User: The target is cytochrome C from Chitinophagaceae, possibly a single domain: MKKIKLALLALVLIAGTAYGQSKAAPWPEMKAFHSIMAGTFHPAEGGDLKPLRAKADSLFLAAKTWQSSKIPADFKPKETTETLEKLVKQTSVISDKVKGNADDKELTKLISDAHDTFHKIVGECKKTGEHEGNGH
The starting nanobody is: QVQLQESGGGLVQAGGSLRLSCAASAATISDYYMGWYRQAPGKERAAAAAAKAGGGTAAADSVKGRFTISRDNAKNTVYLQMNSLKPEDTAVYYCAAFPVDGSGPSYWGQGTQVTVSS

Folding the sequences together gives this model.
Amino acid sequence: MKKIKLALLALVLIAGTAYGQSKAAPWPEMKAFHSIMAGTFHPAEGGDLKPLRAKADSLFLAAKTWQSSKIPADFKPKETTETLEKLVKQTSVISDKVKGNADDKELTKLISDAHDTFHKIVGECKKTGEHEGNGH
Amino acid sequence: QVQLQESGGGLVQAGGSLRLSCAASAATISDYYMGWYRQAPGKERAAAAAAKAGGGTAAADSVKGRFTISRDNAKNTVYLQMNSLKPEDTAVYYCAAFPVDGSGPSYWGQGTQVTVSS
């Protein structure tokens, strides 16, 4: 009885502390959007808009897919919903502007603004994990 | 309120074609972003194509040049023409409607199976 209780308690404590320090909850749709955002934004910072022109549709579709997914418990629901709506609108505009042959200067501003919106979601819309809780 | 009904899925050989249909009721599709999504076995649901409310379309890189989304406002229906099908296109395909103004819910159909055999 004592050995079983100690083992279960030790497993819970070890798992809780190890995982609590090193992992965030997964959000696959965010990671998918981030991959396309990084692959389009970083080249644009260096003056190369060809990746964005090639992937503007995929960027918009990834934003729409992200918007339709379940918001994880460690994100603020209202702020996350509102900011994802903004991101979808921004990426839709980028898709339209690429099709309309907008110049590199306009597209650079648009992807930079979308990048800022993305960072607002992953930074400011995430609940601060200061600790604790006992709660559970 | 919007109800979406997909049809046109089935079994097709690689290199073949299918046309999916999505009939909408209880709302006019011209007020929505309309999309086709797919979920392959063991994968997350991903967008394949979208038709924007103001006109224009988007297609995922993996289907660009092979899949074409279109609207028929008179029939309140959206289509996905799928050409040059590959085994990797095997998935359940879902129709979706997203509000233009970002307010209110998104709507999803029940899905239709597409199986592409080699």
């Amino acid at each position: 009885m004592k050995k079983i209780k100690l083992a279960l308690l030790a497993l819970v404590l070890i798992a809780g502390t190890a995982y609590g320090q090193s992992k965030a909850a997964p959000w696959p749709e965010m990671k998918a959007f981030h991959s396309i955002m990084a692959g389009t934004f970083h080249p644009a910072e260096g003056g190369d808009l060809k990746p964005l022109r090639a992937k503007a549709d995929s960027l918009f579709l990834a934003a729409k897919t992200w918007q339709s997914s379940k918001i994880p418990a460690d994100f603020k629901p209202k702020e996350t919903t509102e900011t994802l709506e903004k991101l979808v609108k921004q990426t839709s505009v980028i898709s339209d502007k690429v099709k309309g042959n907008a110049d590199d200067k306009e597209l650079t501003k648009l992807i930079s603004d979308a990048h800022d919106t993305f960072h607002k979601i992953v930074g400011e819309c995430k609940k601060t994990g200061e600790h604790e809780g006992n709660g559970h | 309120q919007v109800q979406l009904q997909e049809s046109g899925g089935g079994l097709v050989q690689a290199g073949g074609s299918l046309r999916l249909s999505c009939a909408a009721s209880a709302a006019t599709i011209s007020d929505y972003y309309m999309g086709w999504y797919r979920q392959a076995p063991g994968k997350e649901r991903a967008a394949a194509a979208a038709a924007k409310a103001g006109g224009g379309t988007a297609a995922a890189d993996s289907v660009k040049g092979r899949f074409t989304i279109s609207r028929d406002n008179a029939k309140n229906t959206v289509y996905l023409q799928m050409n040059s099908l590959k085994p990797e296109d095997t998935a359940v395909y879902y129709c979706a409607a997203f509000p233009v103004d970002g307010s209110g819910p998104s709507y999803w159909g029940q899905g239709t199976q597409v199986t592409v055999s080699s």
How does it sit?

Expert: It lies against a helical surface. The binder's Y33, A47, A58 and F98 cover a patch formed by the target's F60, L61 and K64, while the binder's K52 and D61 form salt bridges with target D96 and K55. Numbering is sequential along each chain, with no antibody scheme. All structures are models, and every effect on binding is predicted by scoring them rather than measured.

User: What happens with Y33W and A58H together?

Expert: Binder Y33, in CDR1, rests on target F60 and K64, and A58, in CDR2, on D57, F60 and L61. Predicted binding is reduced, so the parent sequence stays. W33 meets F60 and L61, H58 meets D57, S58 and L61, and the pose shifts, separating binder K52 from D96. The added bulk may be responsible, though neither substitution is isolated.

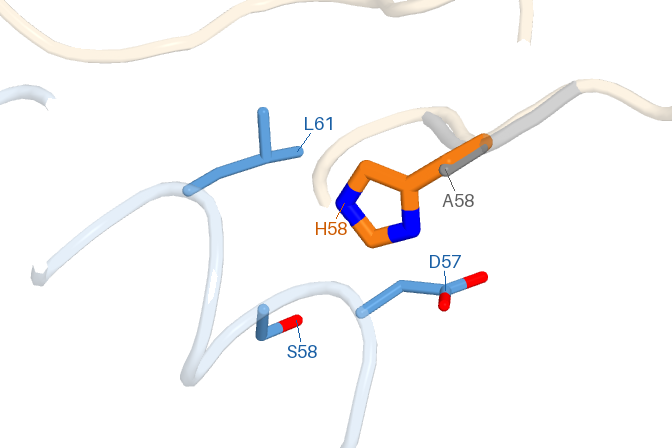
A58H beside target D57, S58 and L61, with the old side chain gray, the new one orange and target residues blue. These views use one predicted model apiece and draw its polar contacts as dashes; only those that persist from model to model count as bonds in the text.

User: What about S103A in CDR3?

Expert: Binder S103 has no steady contact with the target. Predicted affinity is higher, and this becomes the parent sequence. A103 has no steady contact either, so the contacts do not explain the gain.

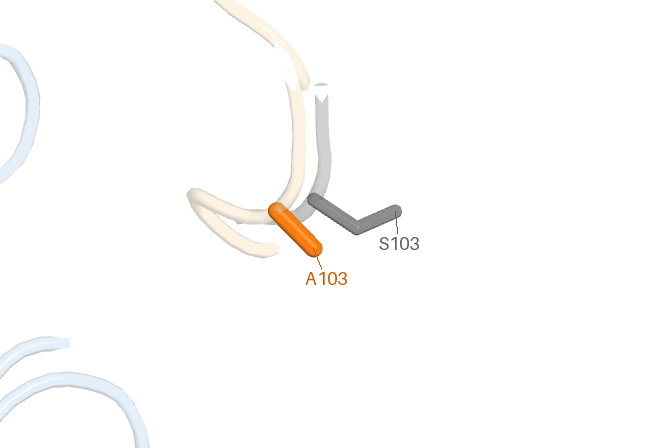
S103A, with no target residue close enough to draw.

User: And T28D with G102D?

Expert: Binder T28, in CDR1, has no stable contact, and G102, in CDR3, only grazes target Q67 and T81. The pair is expected to hurt badly and is dropped. Both aspartates stay as detached as their predecessors, yet binder K52 loses its hydrogen bond to the S92 backbone, and D61 its salt bridge to K55. The cause of these distant losses is unclear.

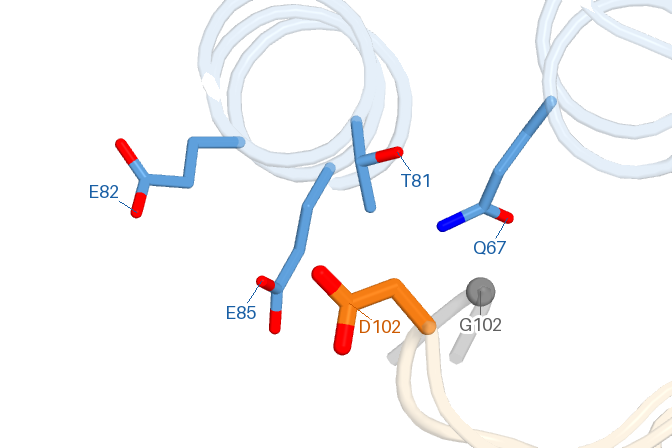
G102D near target Q67, T81, E82 and E85.

User: How does K52Q fare?

Expert: Binder K52, in CDR2, lies against target F60 and S92, hydrogen-bonds to S95 and the S92 backbone, and pairs with D96. The variant is far less likely to bind, by the model, and is discarded. No reliable pose emerges. Glutamine can hydrogen-bond but is shorter and uncharged, which suggests that lysine's reach and charge matter.

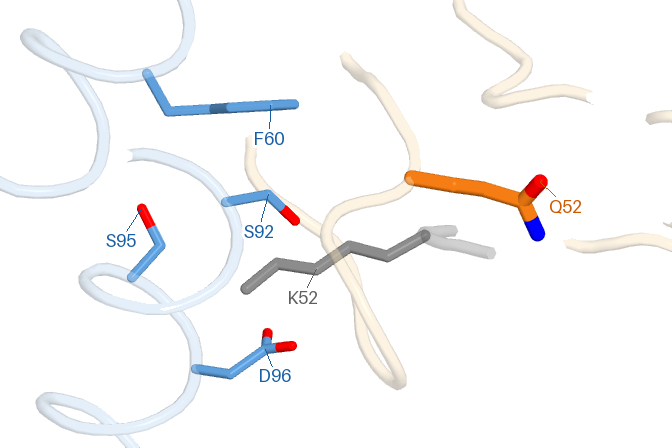
K52Q with target F60, S92, S95 and D96.

User: What do D101N and S106N do?

Expert: In the binder's CDR3, D101 brushes target Q67 and E85, and S106 brushes S68. Predicted binding is greatly improved, and both enter the parent sequence. N101 sits against E85 and makes a backbone hydrogen bond to Q67, N106 bonds to the S68 backbone, and binder V100 gains a backbone bond to K64. Removing a negative charge beside E85 plausibly eases repulsion, but the step cannot divide the credit.

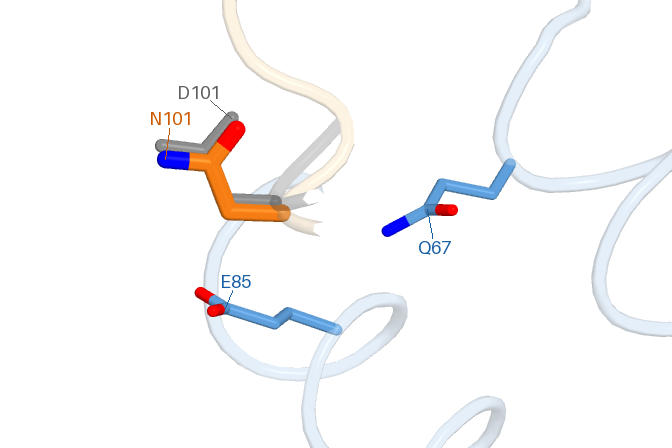
D101N beside target Q67 and E85.

User: Suppose the next step combines A59G and G102D?

Expert: Binder A59, in CDR2, makes a backbone hydrogen bond to target D57, while G102 skims K64 and Q67. This version is predicted to bind worse and is set aside. G59 keeps the bond and D102 touches T81, but binder N101 loses its bond to Q67. The aspartate may disturb the loop, or the glycine may loosen CDR2.

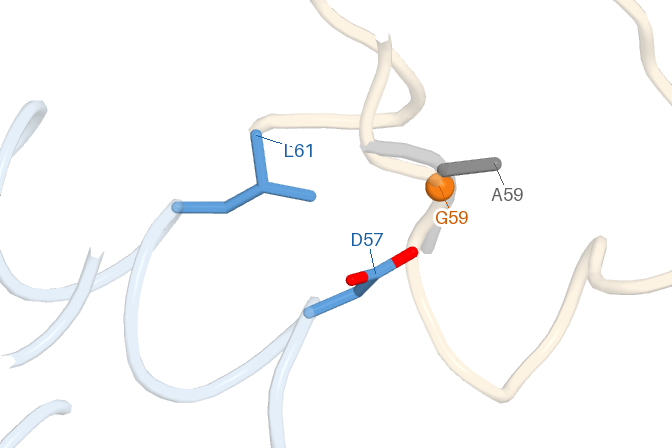
A59G beside target D57 and L61.

User: And K52W with P99S?

Expert: Binder K52 engages target F60, S92 and D96, and P99, in CDR3, has a backbone bond to K64. Predicted affinity is much lower, so neither is kept. W52 contacts F60 and S95 and hydrogen-bonds to D96, but cannot form a salt bridge. S99 keeps its bond, yet the pose shifts and binder V100, N101 and N106 lose theirs. Losing the charge or proline's rigidity could each contribute.

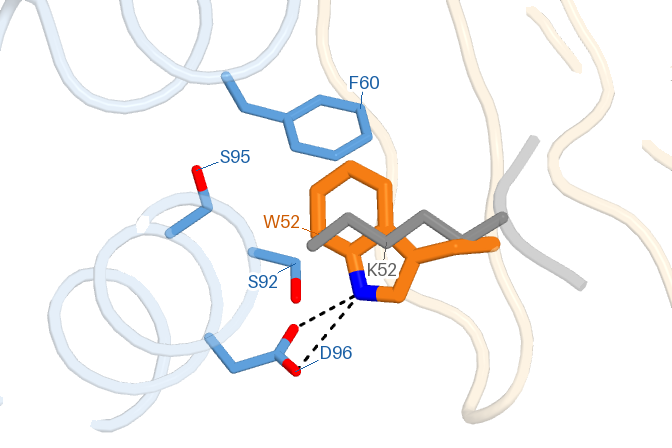
K52W with target F60, S92, S95 and D96.

User: What about F98D with G102D?

Expert: Binder F98, in CDR3, leans on target K64 and S68, and G102 is just within reach of K64 and Q67. Predicted binding is improved, making this the parent sequence. D98 forms a salt bridge with K64, while D102 touches F60, hydrogen-bonds to S92 and makes a backbone bond to K64. The pose shifts, bringing binder E44 onto target P28 and E29 and taking Y37 off T65. G102D accompanied predicted losses earlier, so its effect may depend on its partner, or F98D may supply the gain.

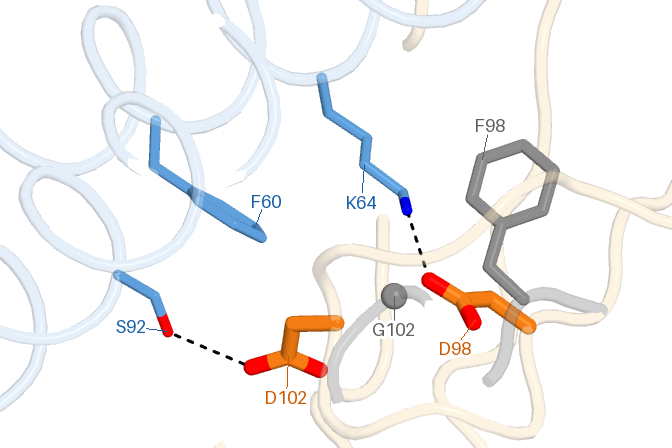
F98D and G102D with target F60, K64 and S92.

User: How does K52N do in that pose?

Expert: Binder K52 still contacts target F60, bonds to S92 and pairs with D96. The substitution is expected to hurt severely and is rejected. The model finds no convincing pose. Like glutamine and tryptophan, asparagine lacks the positive charge that D96 appears to favor.

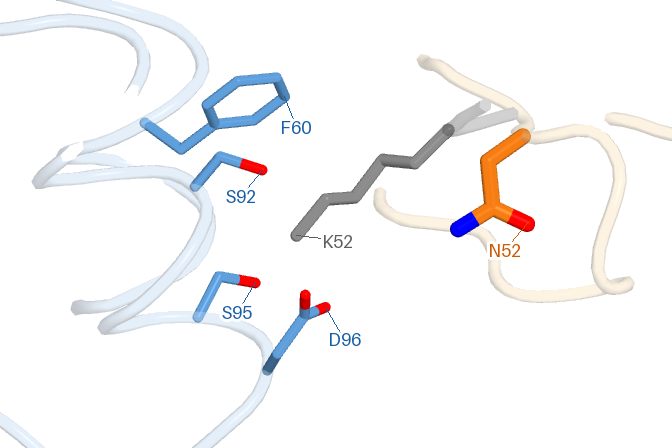
K52N laid onto the earlier pose, with target F60, S92, S95 and D96.

User: And D102N?

Expert: Binder D102 contacts target F60, K64 and S92. Predicted binding is essentially unchanged, and the parent sequence keeps D102. N102 retains only the backbone bond to K64, so the charge and the other contacts seem dispensable.

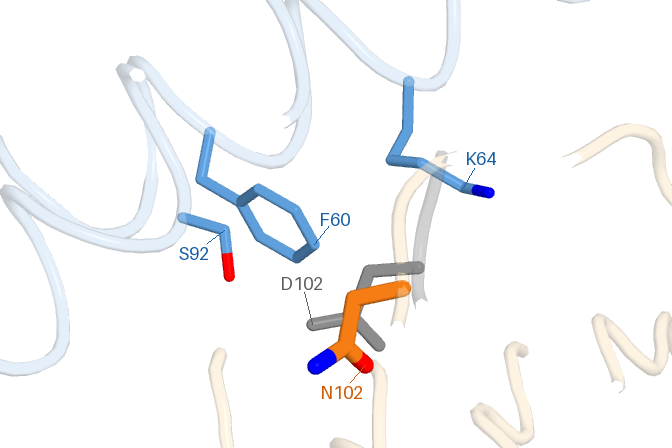
D102N with target F60, K64 and S92.

User: What does Y33N do?

Expert: Binder Y33 lies against target F60 and K64. The design is less likely to bind, by the model, so tyrosine stays. N33 makes no lasting contact, although binder A50 now meets F60. A small amide probably cannot replace a ring that fits against phenylalanine and lysine's hydrocarbon stem.

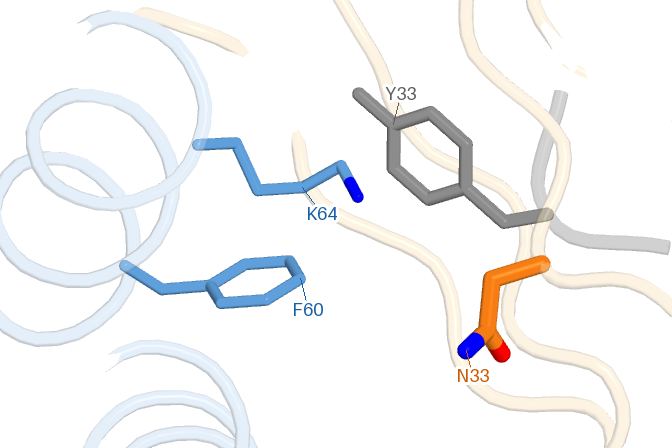
Y33N beside target F60 and K64.

User: How about N106F?

Expert: Binder N106 now only skims target K64 and S68. Predicted affinity is lower, and asparagine is retained. F106 presses against both, and binder A59 regains its bond to D57, but E44 loses E29. The contacts give no clear reason; this polar edge may simply suit a large hydrophobic ring poorly.

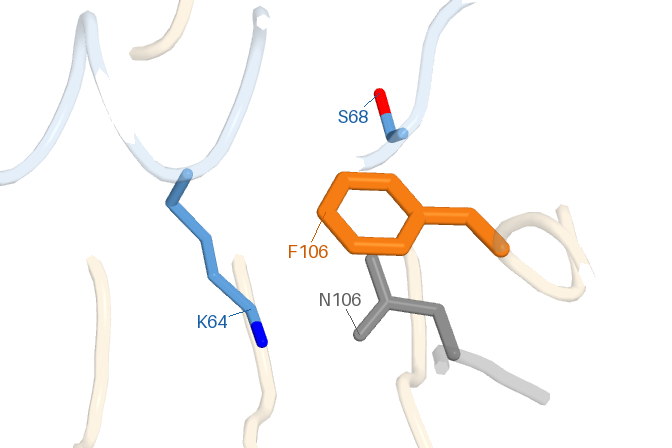
N106F beside target K64 and S68.

User: And Y33H with G104D?

Expert: Binder Y33 covers target F60 and K64, and G104, in CDR3, makes a backbone bond to K64. Predicted binding is reduced, leaving the parent sequence as it is. Neither new residue holds a steady contact. Histidine may be too small and polar, and the loop may need glycine's flexibility, but the two effects cannot be separated.

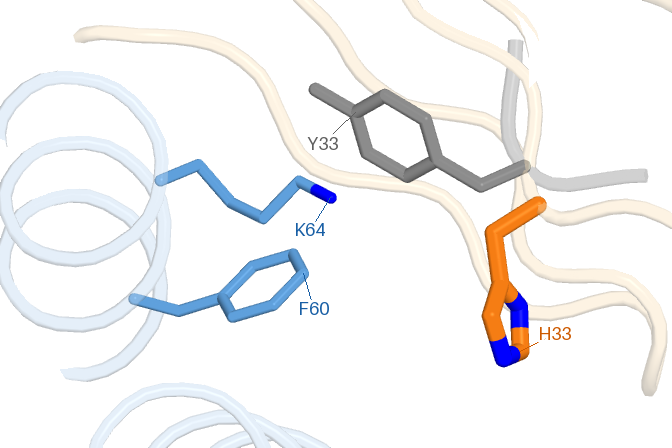
Y33H beside target F60 and K64.

User: What happens with D98V?

Expert: Binder D98 forms the salt bridge to target K64. The variant is predicted to bind far worse and is not adopted. It has no dependable pose, probably because valine offers neither aspartate's charge nor the broad packing surface of the original phenylalanine.

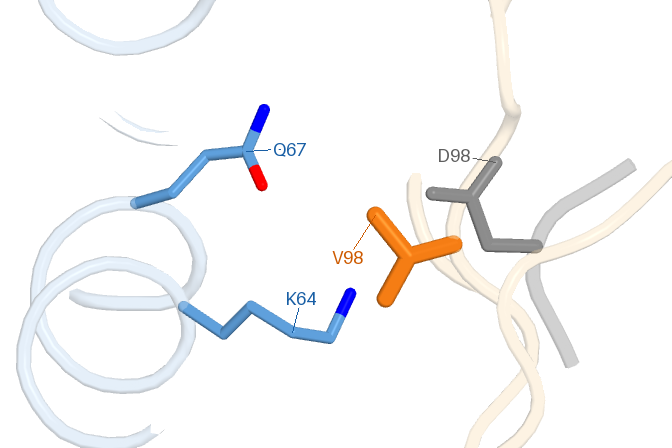
D98V near target K64 and Q67.

User: What about G56S in CDR2?

Expert: Binder G56 grazes target K99. Predicted affinity is about the same, so glycine remains. S56 adds a hydrogen bond to D96, which may do little more than replace one to water.

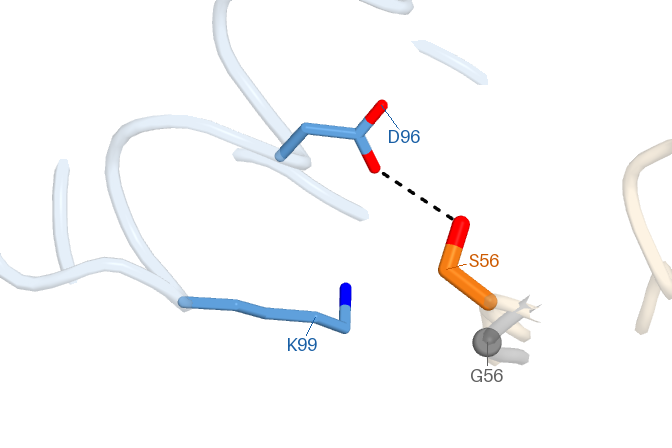
G56S with target D96 and K99.

User: And A58V?

Expert: Binder A58 sits against target D57 and L61. Predicted binding holds level, and alanine stays. V58 also reaches F60, suggesting room for a little more bulk without any clear benefit.

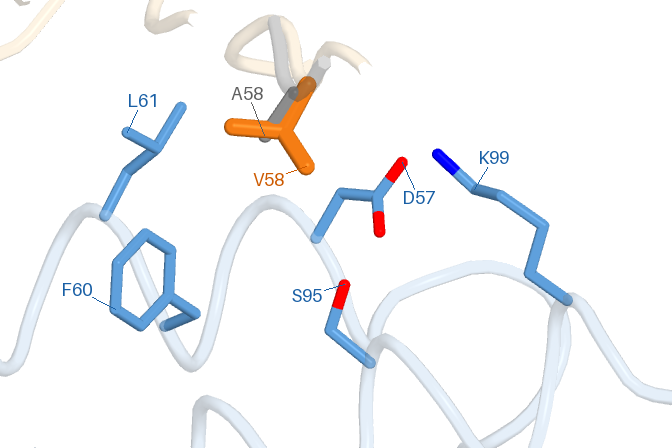
A58V with target D57, F60, L61, S95 and K99.

User: Which design comes out best, and what does this target want?

Expert: The best carries F98D, D101N, G102D, S103A and S106N: QVQLQESGGGLVQAGGSLRLSCAASAATISDYYMGWYRQAPGKERAAAAAAKAGGGTAAADSVKGRFTISRDNAKNTVYLQMNSLKPEDTAVYYCAADPVNDAGPNYWGQGTQVTVSS

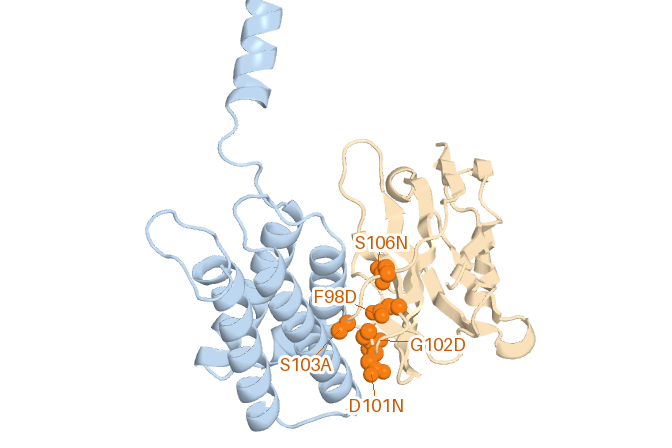
The final complex, with the target pale blue, the binder pale orange and the substituted side chains as orange spheres.

Its modelled interface is confident, and it is predicted to bind far better than the start.

The predictions favor two charge pairs around an aromatic contact: binder K52 against target D96, binder D98 against target K64, and binder Y33 on target F60 and K64. Binder D61 also pairs with target K55, though no step tests it. In CDR3 they favor the neutral asparagines at 101 and 106, introduced together, and alanine at 103, which ends up against target V88 and K89. Binder position 102 accepts aspartate or asparagine, 56 glycine or serine, and 58 alanine or valine.

They argue against neutral replacements for K52, valine at 98, small polar residues at 33, phenylalanine at 106, and enlarging 33 and 58 together. On this surface, an extra contact alone does not ensure better predicted binding.